# Substitutions in a minibinder against an HPt domain-containing protein

The starting design is a helical minibinder of 94 residues that rests its third and fourth helices against a largely helical face of the target, an HPt domain-containing protein. Nothing was measured in the laboratory: the structures are computed, and each effect is judged from a model's assessment of the interface.

Target sequence: MPQRHTDLSTLDRLFKGNRAQVVQWVQLYLEEAPGLFQRVEACLAKGDTDGLRAAAHELRPQAHYLGSARMLELLGLIGNCAGRAGASACTVAVGELLELGRRITAELKADVLGG

Starting design: MSREELRELLRRAVDRVAEEFDEIEDSERVRGVKDFLRYLADILEDADPEYAQMLLNGLEQFFELRRQNVDFDDAVDFVASFLKFILRQYRASR

Predicted structure:
């Protein structure tokens, strides 16, 4: 079932409807977020538990700006499972996070940048 | 809104956030974000009003997150990330 993955009301409040500033924030996110997601993926592949927890933690503010409750949920699952059972225990949650990241990217490009 | 009104609103918001930080967690990280907040607010009081307004909006969002029971550490990190964004935009505009 298709669904929206973001709720941009937080960005709208932060910038009081100034579209150019929302676009600037989104452009910066799209420029920098791939590196964070790549770090999550790389830390999982290497079994780097501390790195995985740090990368997941760094993504948490982004999920709040984007209004993505699912992203926050997945980031919490990753932090907990990595802390308790190590990075390799997080394979499913990381896979879901990476797919969500791709969908959020597509959604922002379509809805904020015009496609 | 006048520049003086915005300055007063910002000062009050900064003080309220700093007070919340002090009441909940006495840590080097939280003190660092508080110091960064005060530093940036001092700069932005006399800058283009759009930056002071942006900062005020971010501090208001901090309290909204707290009212929604967002974890304090997440709310602090939200503020810290937004301070960095504002500073980047301010420096790029100079």

From binder helix 4, F78, F82 and F85 cover a patch formed by target T10, L14, F15, W25, L28, H64 and Y65. On the same helix, D74, D77 and R88 make polar contacts with target R60, H57 and E32, respectively. Binder helix 3 lays E50, M54, N57 and Q61 along the stretch of target from T10 to Q21. Each mutant is built on and compared with the template, meaning the best design up to that point.

1. After S81N, the binder is predicted to match the template in affinity. The serine, in helix 4, lies against target P61 and Y65. Asparagine keeps those contacts and adds a hydrogen bond to target Q62. The larger side chain fits, but its new bond brings no evident benefit, and the template is unchanged.

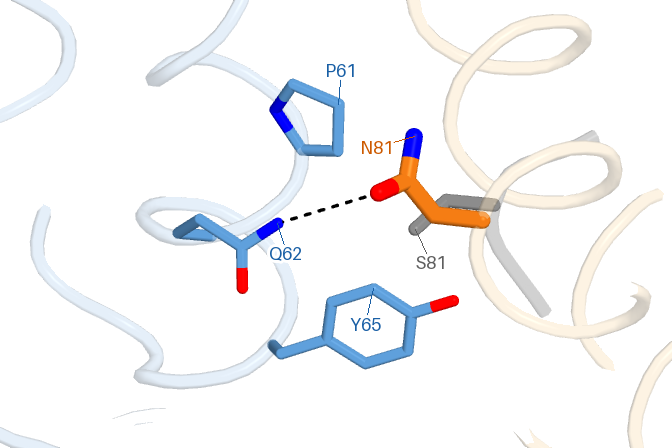
S81N beside target P61, Q62 and Y65, with the old side chain in gray, the new one in orange and target residues in blue. Throughout, dashed lines are the polar contacts of just the one model drawn; only those that persist from model to model count as bonds in the text.

2. Incorporating F85V is predicted to reduce affinity sharply. The phenylalanine ring in helix 4 spans target F15, W25 and L28, whereas valine reaches only W25. Further along, binder D74 shifts its close contact from target H64 to R60. A small branched side chain probably leaves much of this hydrophobic patch uncovered. F85 is kept.

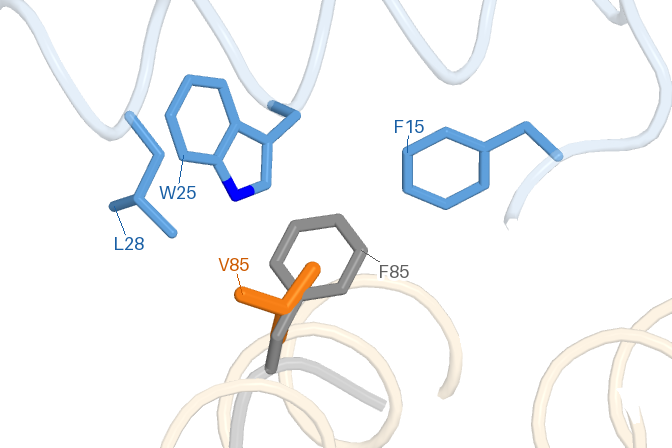
F85V with target F15, W25 and L28.

3. Introduced into the template, M54D produces a large loss in predicted binding. Methionine in helix 3 rests against target F15 and Q21. Aspartate forms a hydrogen bond to Q21 but gives up F15. That bond is probably poor compensation for removing nonpolar cover from an aromatic ring and placing a charge nearby. The substitution is dropped.

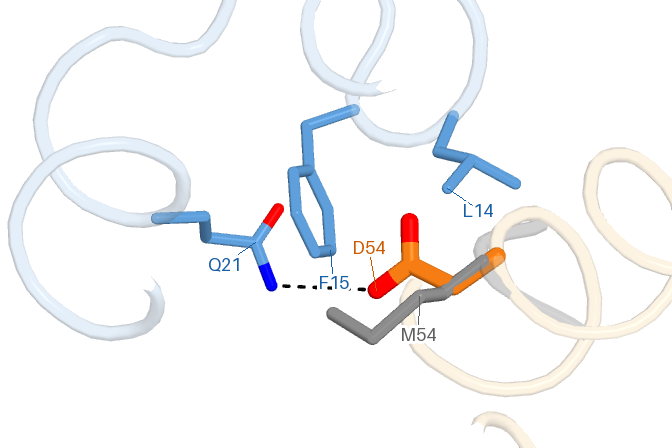
M54D with target L14, F15 and Q21.

4. F82M greatly weakens modelled binding. The helix 4 phenylalanine nestles among target L14, F15 and Y65. With methionine, only the backbone hydrogen bond to Y65 survives, and binder F78 also loses touch with target H64. Hydrophobicity alone seems insufficient here, as the flexible chain does not fill the space occupied by the flat ring. F82 stays.

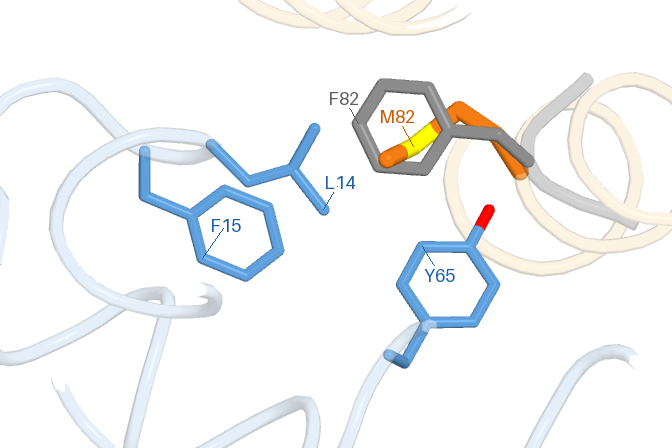
F82M with target L14, F15 and Y65.

5. With Q61E, the binder is expected to bind more tightly. Glutamine in helix 3 lies against target T10 and L14 and hydrogen bonds to R13. Glutamate, nearly identical in shape, preserves the packing and turns the hydrogen bond into a salt bridge. The gain most likely comes from complementing the arginine's charge without disturbing the fit. This mutant becomes the template.

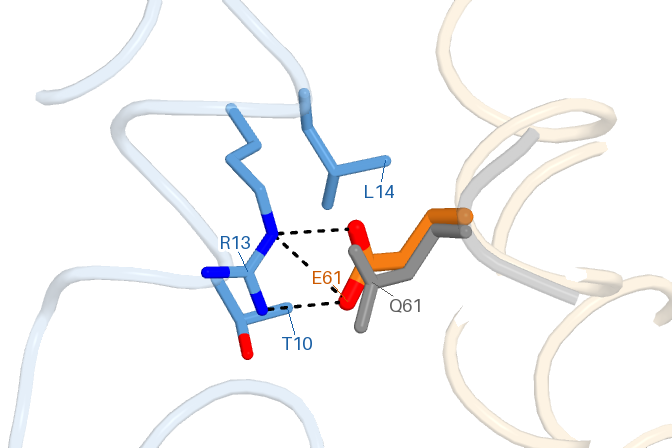
Q61E with target T10, R13 and L14.

6. After F85L, the binder is predicted to show a large loss in affinity. In the current template, F85 contacts target F15, Q24, W25 and L28; leucine only grazes F15, W25 and L28. Other binder residues loosen too, with F78 leaving target H64, F82 leaving F15 and R88 leaving L28. The aromatic ring appears to help seat much of helix 4, and it is retained.

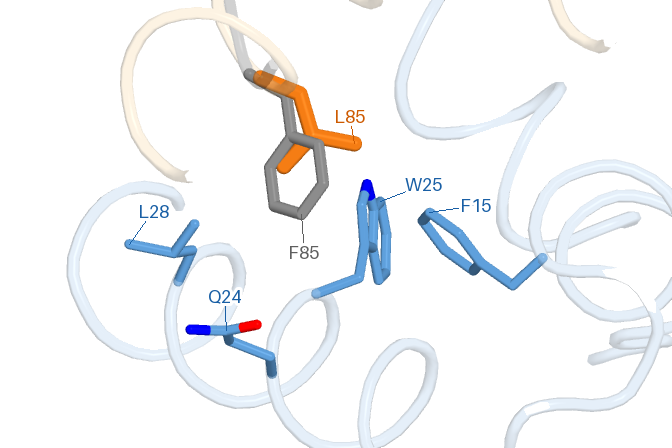
F85L with target F15, Q24, W25 and L28.

7. Incorporating N57Q is expected to reduce affinity. Asparagine in helix 3 sits against target L14 and the loop residue K16, and hydrogen bonds to the L14 backbone. Glutamine still touches both residues but lacks the bond in this model. The extra methylene may make the amide harder to position so close to the target's main chain. The template keeps N57.

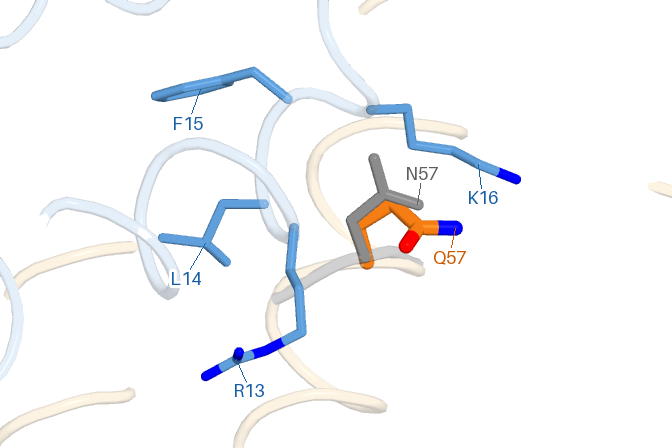
N57Q with target R13, L14, F15 and K16.

8. Introduced into the template, E50M produces no net change in predicted binding. The helix 3 glutamate hydrogen bonds to target Q21, which methionine merely brushes. The bond therefore seems to be worth little, as is common where water can substitute for either partner. The substitution is not carried forward.

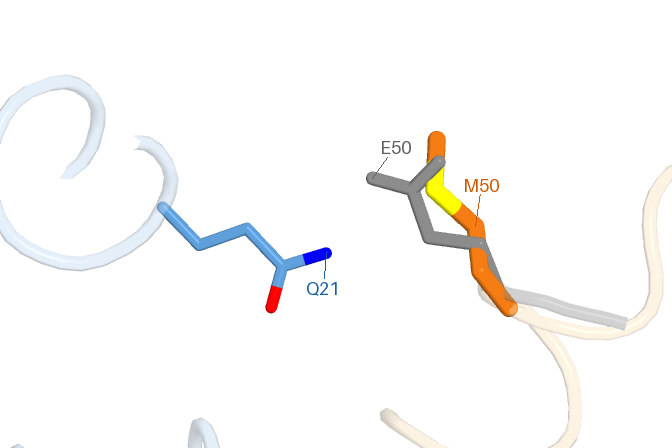
E50M with target Q21.

9. F85D severely weakens predicted binding. Aspartate abandons the ring's contacts with target F15, Q24, W25 and L28 and instead hydrogen bonds to Y65. Binder F78 loses its contact with target H64 and its backbone bond to Y65, and binder S81 also parts from Y65. A short, charged group is probably ill suited to this nonpolar surface. F85 again remains.

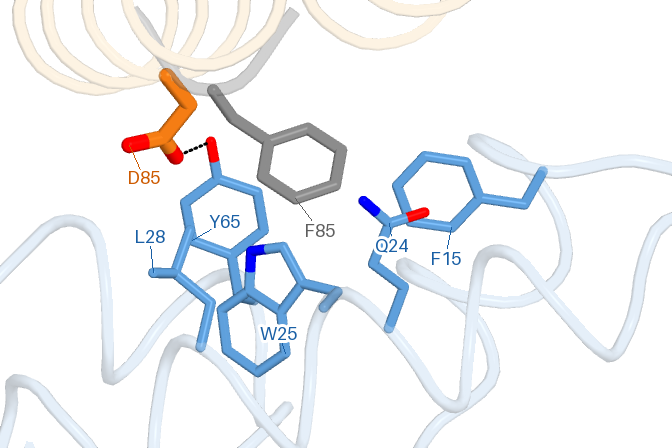
F85D with target F15, Q24, W25, L28 and Y65.

10. With F78A, the binder is expected to bind less tightly. This helix 4 ring touches target T10, L14, H64 and Y65, while alanine keeps only the Y65 contact and the backbone bond to it. Binder L65 now meets target H64, but binder V70 and D74 both lose their hold on it. The ring apparently fills space and also supports the arrangement around the histidine. The mutant is set aside.

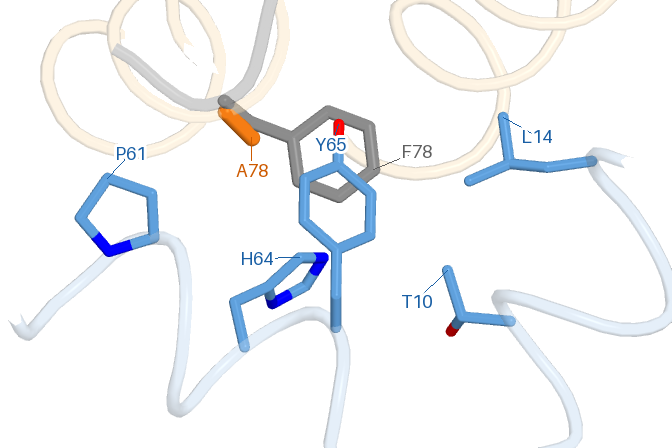
F78A with target T10, L14, P61, H64 and Y65.

11. After E61D+F85I+R88H, the binder is predicted to show a large drop in affinity. The shorter D61 loses the salt bridge to target R13 and only skims the surface. I85 reaches W25 alone, and H88 gives up both L28 and the salt bridge to E32. Binder V70 and D74 leave target H64, although F78 picks up R60 and P61, and Q89 picks up Q21. Isoleucine resembles the earlier valine, but the loss cannot be assigned to any one substitution. None is kept.

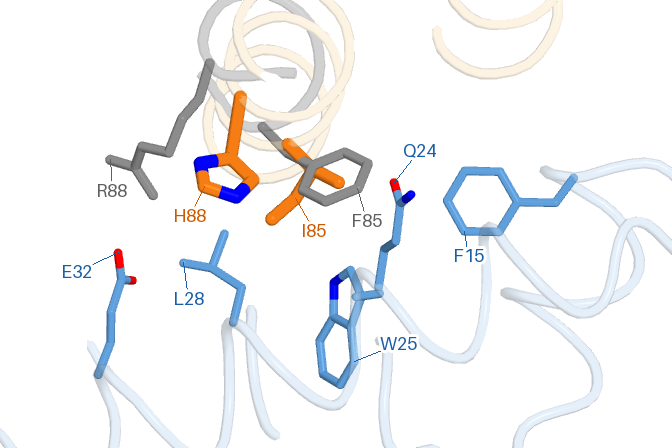
F85I and R88H with target F15, Q24, W25, L28 and E32.

12. Incorporating D74F is predicted to lower affinity steeply. The helix 4 aspartate forms a salt bridge with target R60 and a hydrogen bond with H64. Phenylalanine lies against both residues but makes neither bond. Binder E61 and F78 lose target T10, and V70 loses H64, while new contacts join binder E61 to H64 and binder D77 to P61. This polar part of the target seems to need a compact bonding partner more than added bulk. D74 stays.

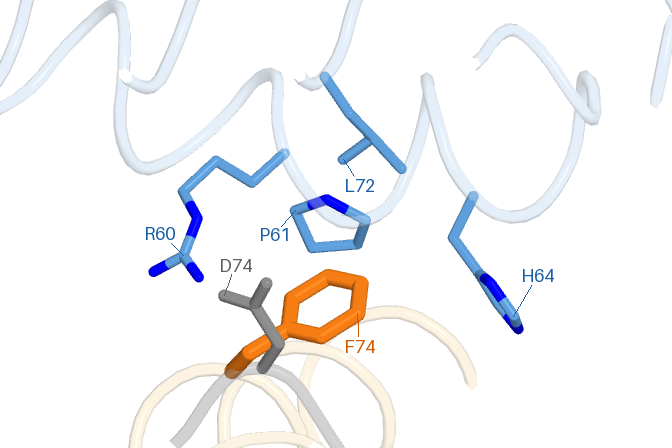
D74F with target R60, P61, H64 and L72.

13. Introduced into the template, M54I+N57Q+F85Y produces a loss in modelled binding. I54 keeps target F15 but not Q21, and Y85 covers F15, W25 and L28 but not Q24. Q57 touches K16 and this time retains the bond to the L14 backbone, though it no longer packs against that residue. N57Q was unfavorable alone and may contribute here, in which case a missing hydrogen bond is not its whole cost. The template is unchanged.

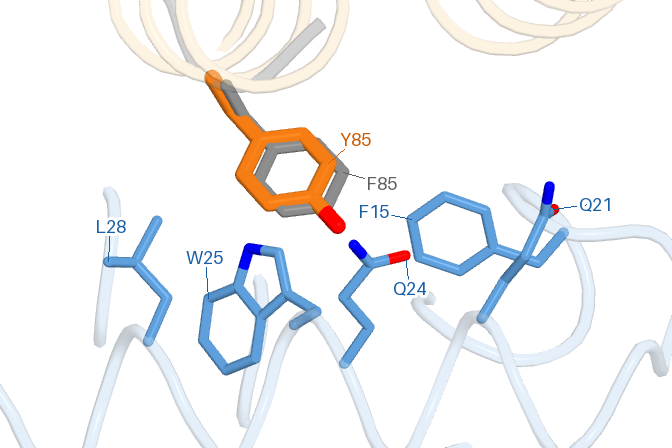
F85Y with target F15, Q21, Q24, W25 and L28.

14. E60R has no appreciable effect on predicted binding. In the template, this helix 3 glutamate forms a salt bridge with target K16, and arginine instead puts a like charge near the lysine. The contacts alone would suggest a penalty. Possibly these long, flexible side chains are exposed enough for water to screen them. E60 is retained.

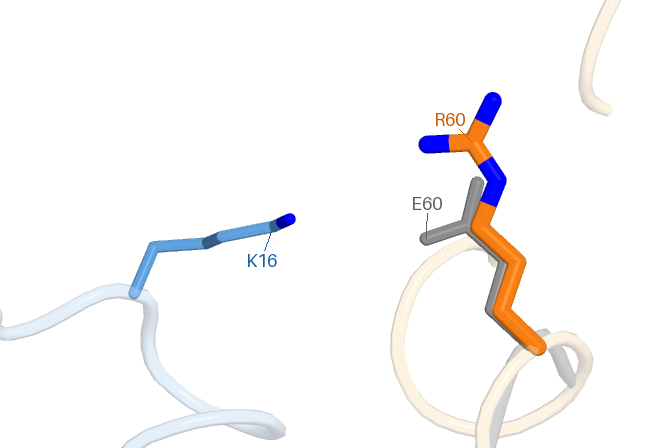
E60R with target K16.

15. With E23R+S81N+F85Y, the binder is expected to bind more tightly. Position 23, in helix 1, has no stable target contact before or after. N81 stays against target P61 and Y65 and adds a hydrogen bond to Y65, while Y85 preserves aromatic cover of F15, W25 and L28 without touching Q24. New hydrogen bonds link binder E61 to target T10 and binder Q89 to target Q24, and the F78 backbone bond to Y65 disappears. S81N was neutral on the starting design and the others were not tried singly, so the gain belongs to the combination, which becomes the template.

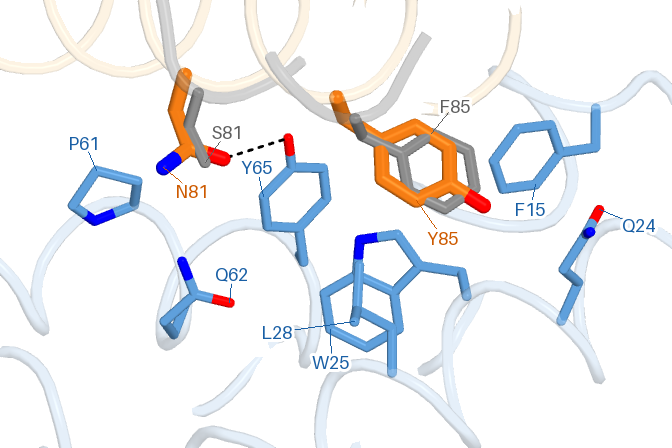
F85Y and S81N with target F15, Q24, W25, L28, P61, Q62 and Y65.

16. After E60H+Q68L+D74E, the binder is predicted to show lower affinity than the new template. In helix 3, H60 loses the salt bridge to target K16, and L68 loses a faint contact with R13. E74 still pairs with R60 but no longer engages H64. Binder V70 also leaves H64 and E61 leaves T10, while F78 gains R60, P61 and its backbone bond to Y65. Because position 60 tolerated charge reversal, the longer acid at 74 is a plausible cause, though it is not isolated. The mutant is dropped.

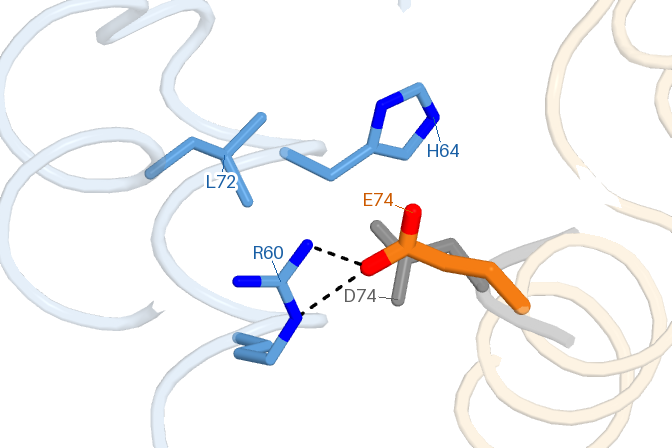
D74E with target R60, H64 and L72.

17. Incorporating R88Q is expected to leave affinity essentially unaltered. Arginine, late in helix 4, lies against target L28 and forms a salt bridge with E32; glutamine makes only glancing contact with either. This ion pair at the end of the interface appears dispensable. With no gain, the template keeps R88.

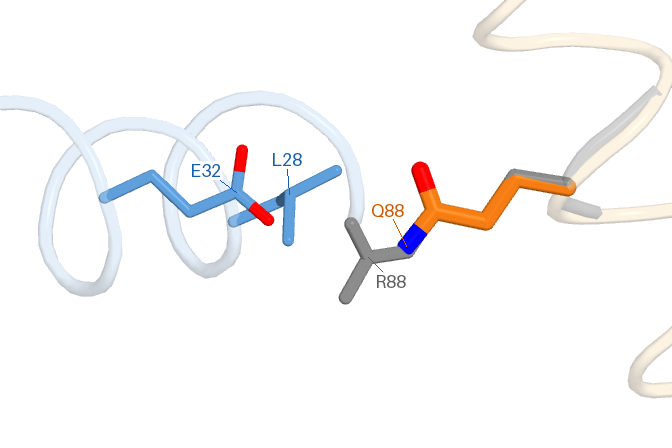
R88Q with target L28 and E32.

18. Introduced into the template, M54I produces no net change in computed binding. Isoleucine contacts target F15 and Q21 as methionine does. Elsewhere, binder F78 regains its backbone bond to target Y65 and binder Q89 loses its bond to Q24. Set beside M54D, this suggests that the position needs nonpolar bulk but allows some variation in shape. M54 remains.

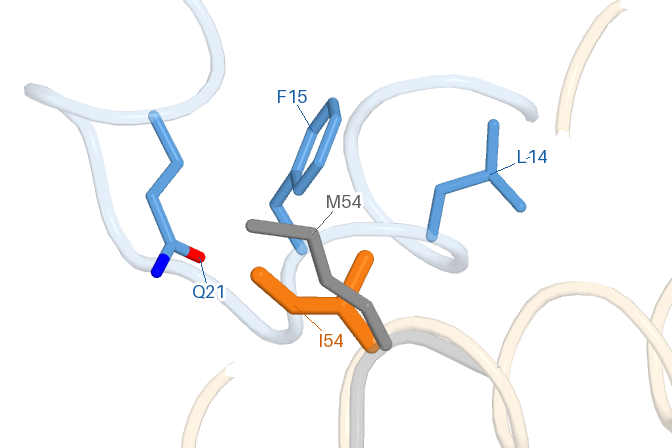
M54I with target L14, F15 and Q21.

19. E64D+D77E+F82N greatly weakens predicted binding. In the template, binder E64 in helix 3 lightly touches target R13, D77 hydrogen bonds to H57, and F82 sits among L14, F15 and Y65. The mutant cannot be placed reliably on the target, so its contacts are unknown. Losing the F82 ring is a reasonable suspect given F82M, but the other substitutions may contribute. None is adopted.

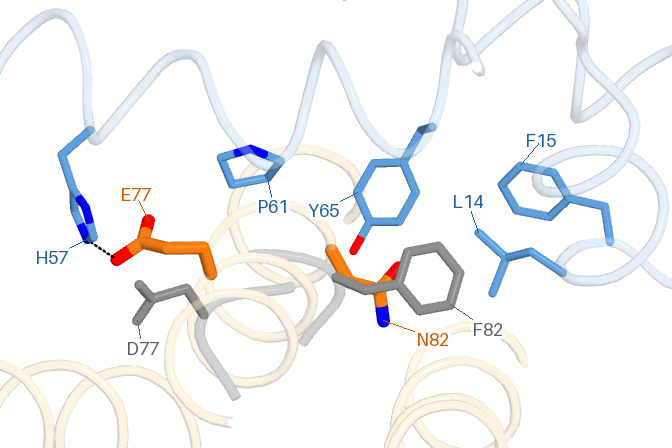
F82N and D77E with target L14, F15, H57, P61 and Y65.

The best design overall is mutant 15, which carries E23R+Q61E+S81N+F85Y relative to the start. It is predicted to bind better than the starting design, and its interface is modelled with confidence.

Final design: MSREELRELLRRAVDRVAEEFDRIEDSERVRGVKDFLRYLADILEDADPEYAQMLLNGLEEFFELRRQNVDFDDAVDFVANFLKYILRQYRASR

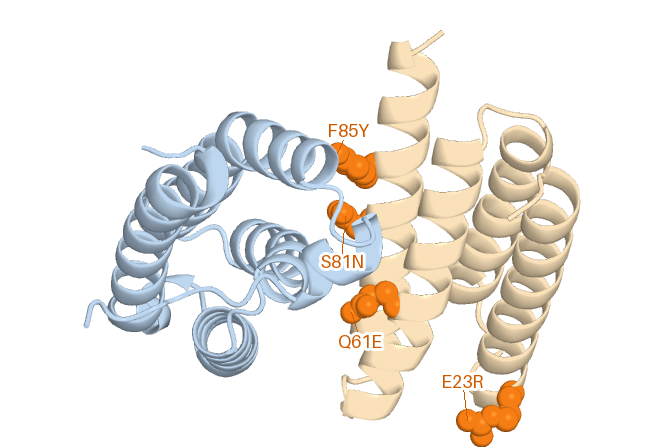
The final complex, with the target in pale blue, the binder in pale orange and side chains that differ from the start as orange spheres.

The predictions favor a binder that presents a row of aromatic rings from helix 4. Phenylalanine suits position 78, against target T10, L14, H64 and Y65, and position 82, against L14, F15 and Y65. Position 85 takes phenylalanine or, in the final combination, tyrosine over F15, W25 and L28. From helix 3, methionine or isoleucine at binder position 54 adds nonpolar cover of target F15.

Around this core, the predictions favor polar side chains of particular lengths: glutamate at binder position 61 for target R13, aspartate at 74 for R60 and H64, and asparagine at 57 for the L14 backbone. Binder positions 50, 60 and 88 appear more forgiving, even though each makes a polar contact, and position 81 accepts serine or asparagine. The changes to avoid are replacing the core rings with aliphatic or small polar side chains, putting an acid at 54 or 85, lengthening N57, and trading the bonds of D74 for hydrophobic bulk.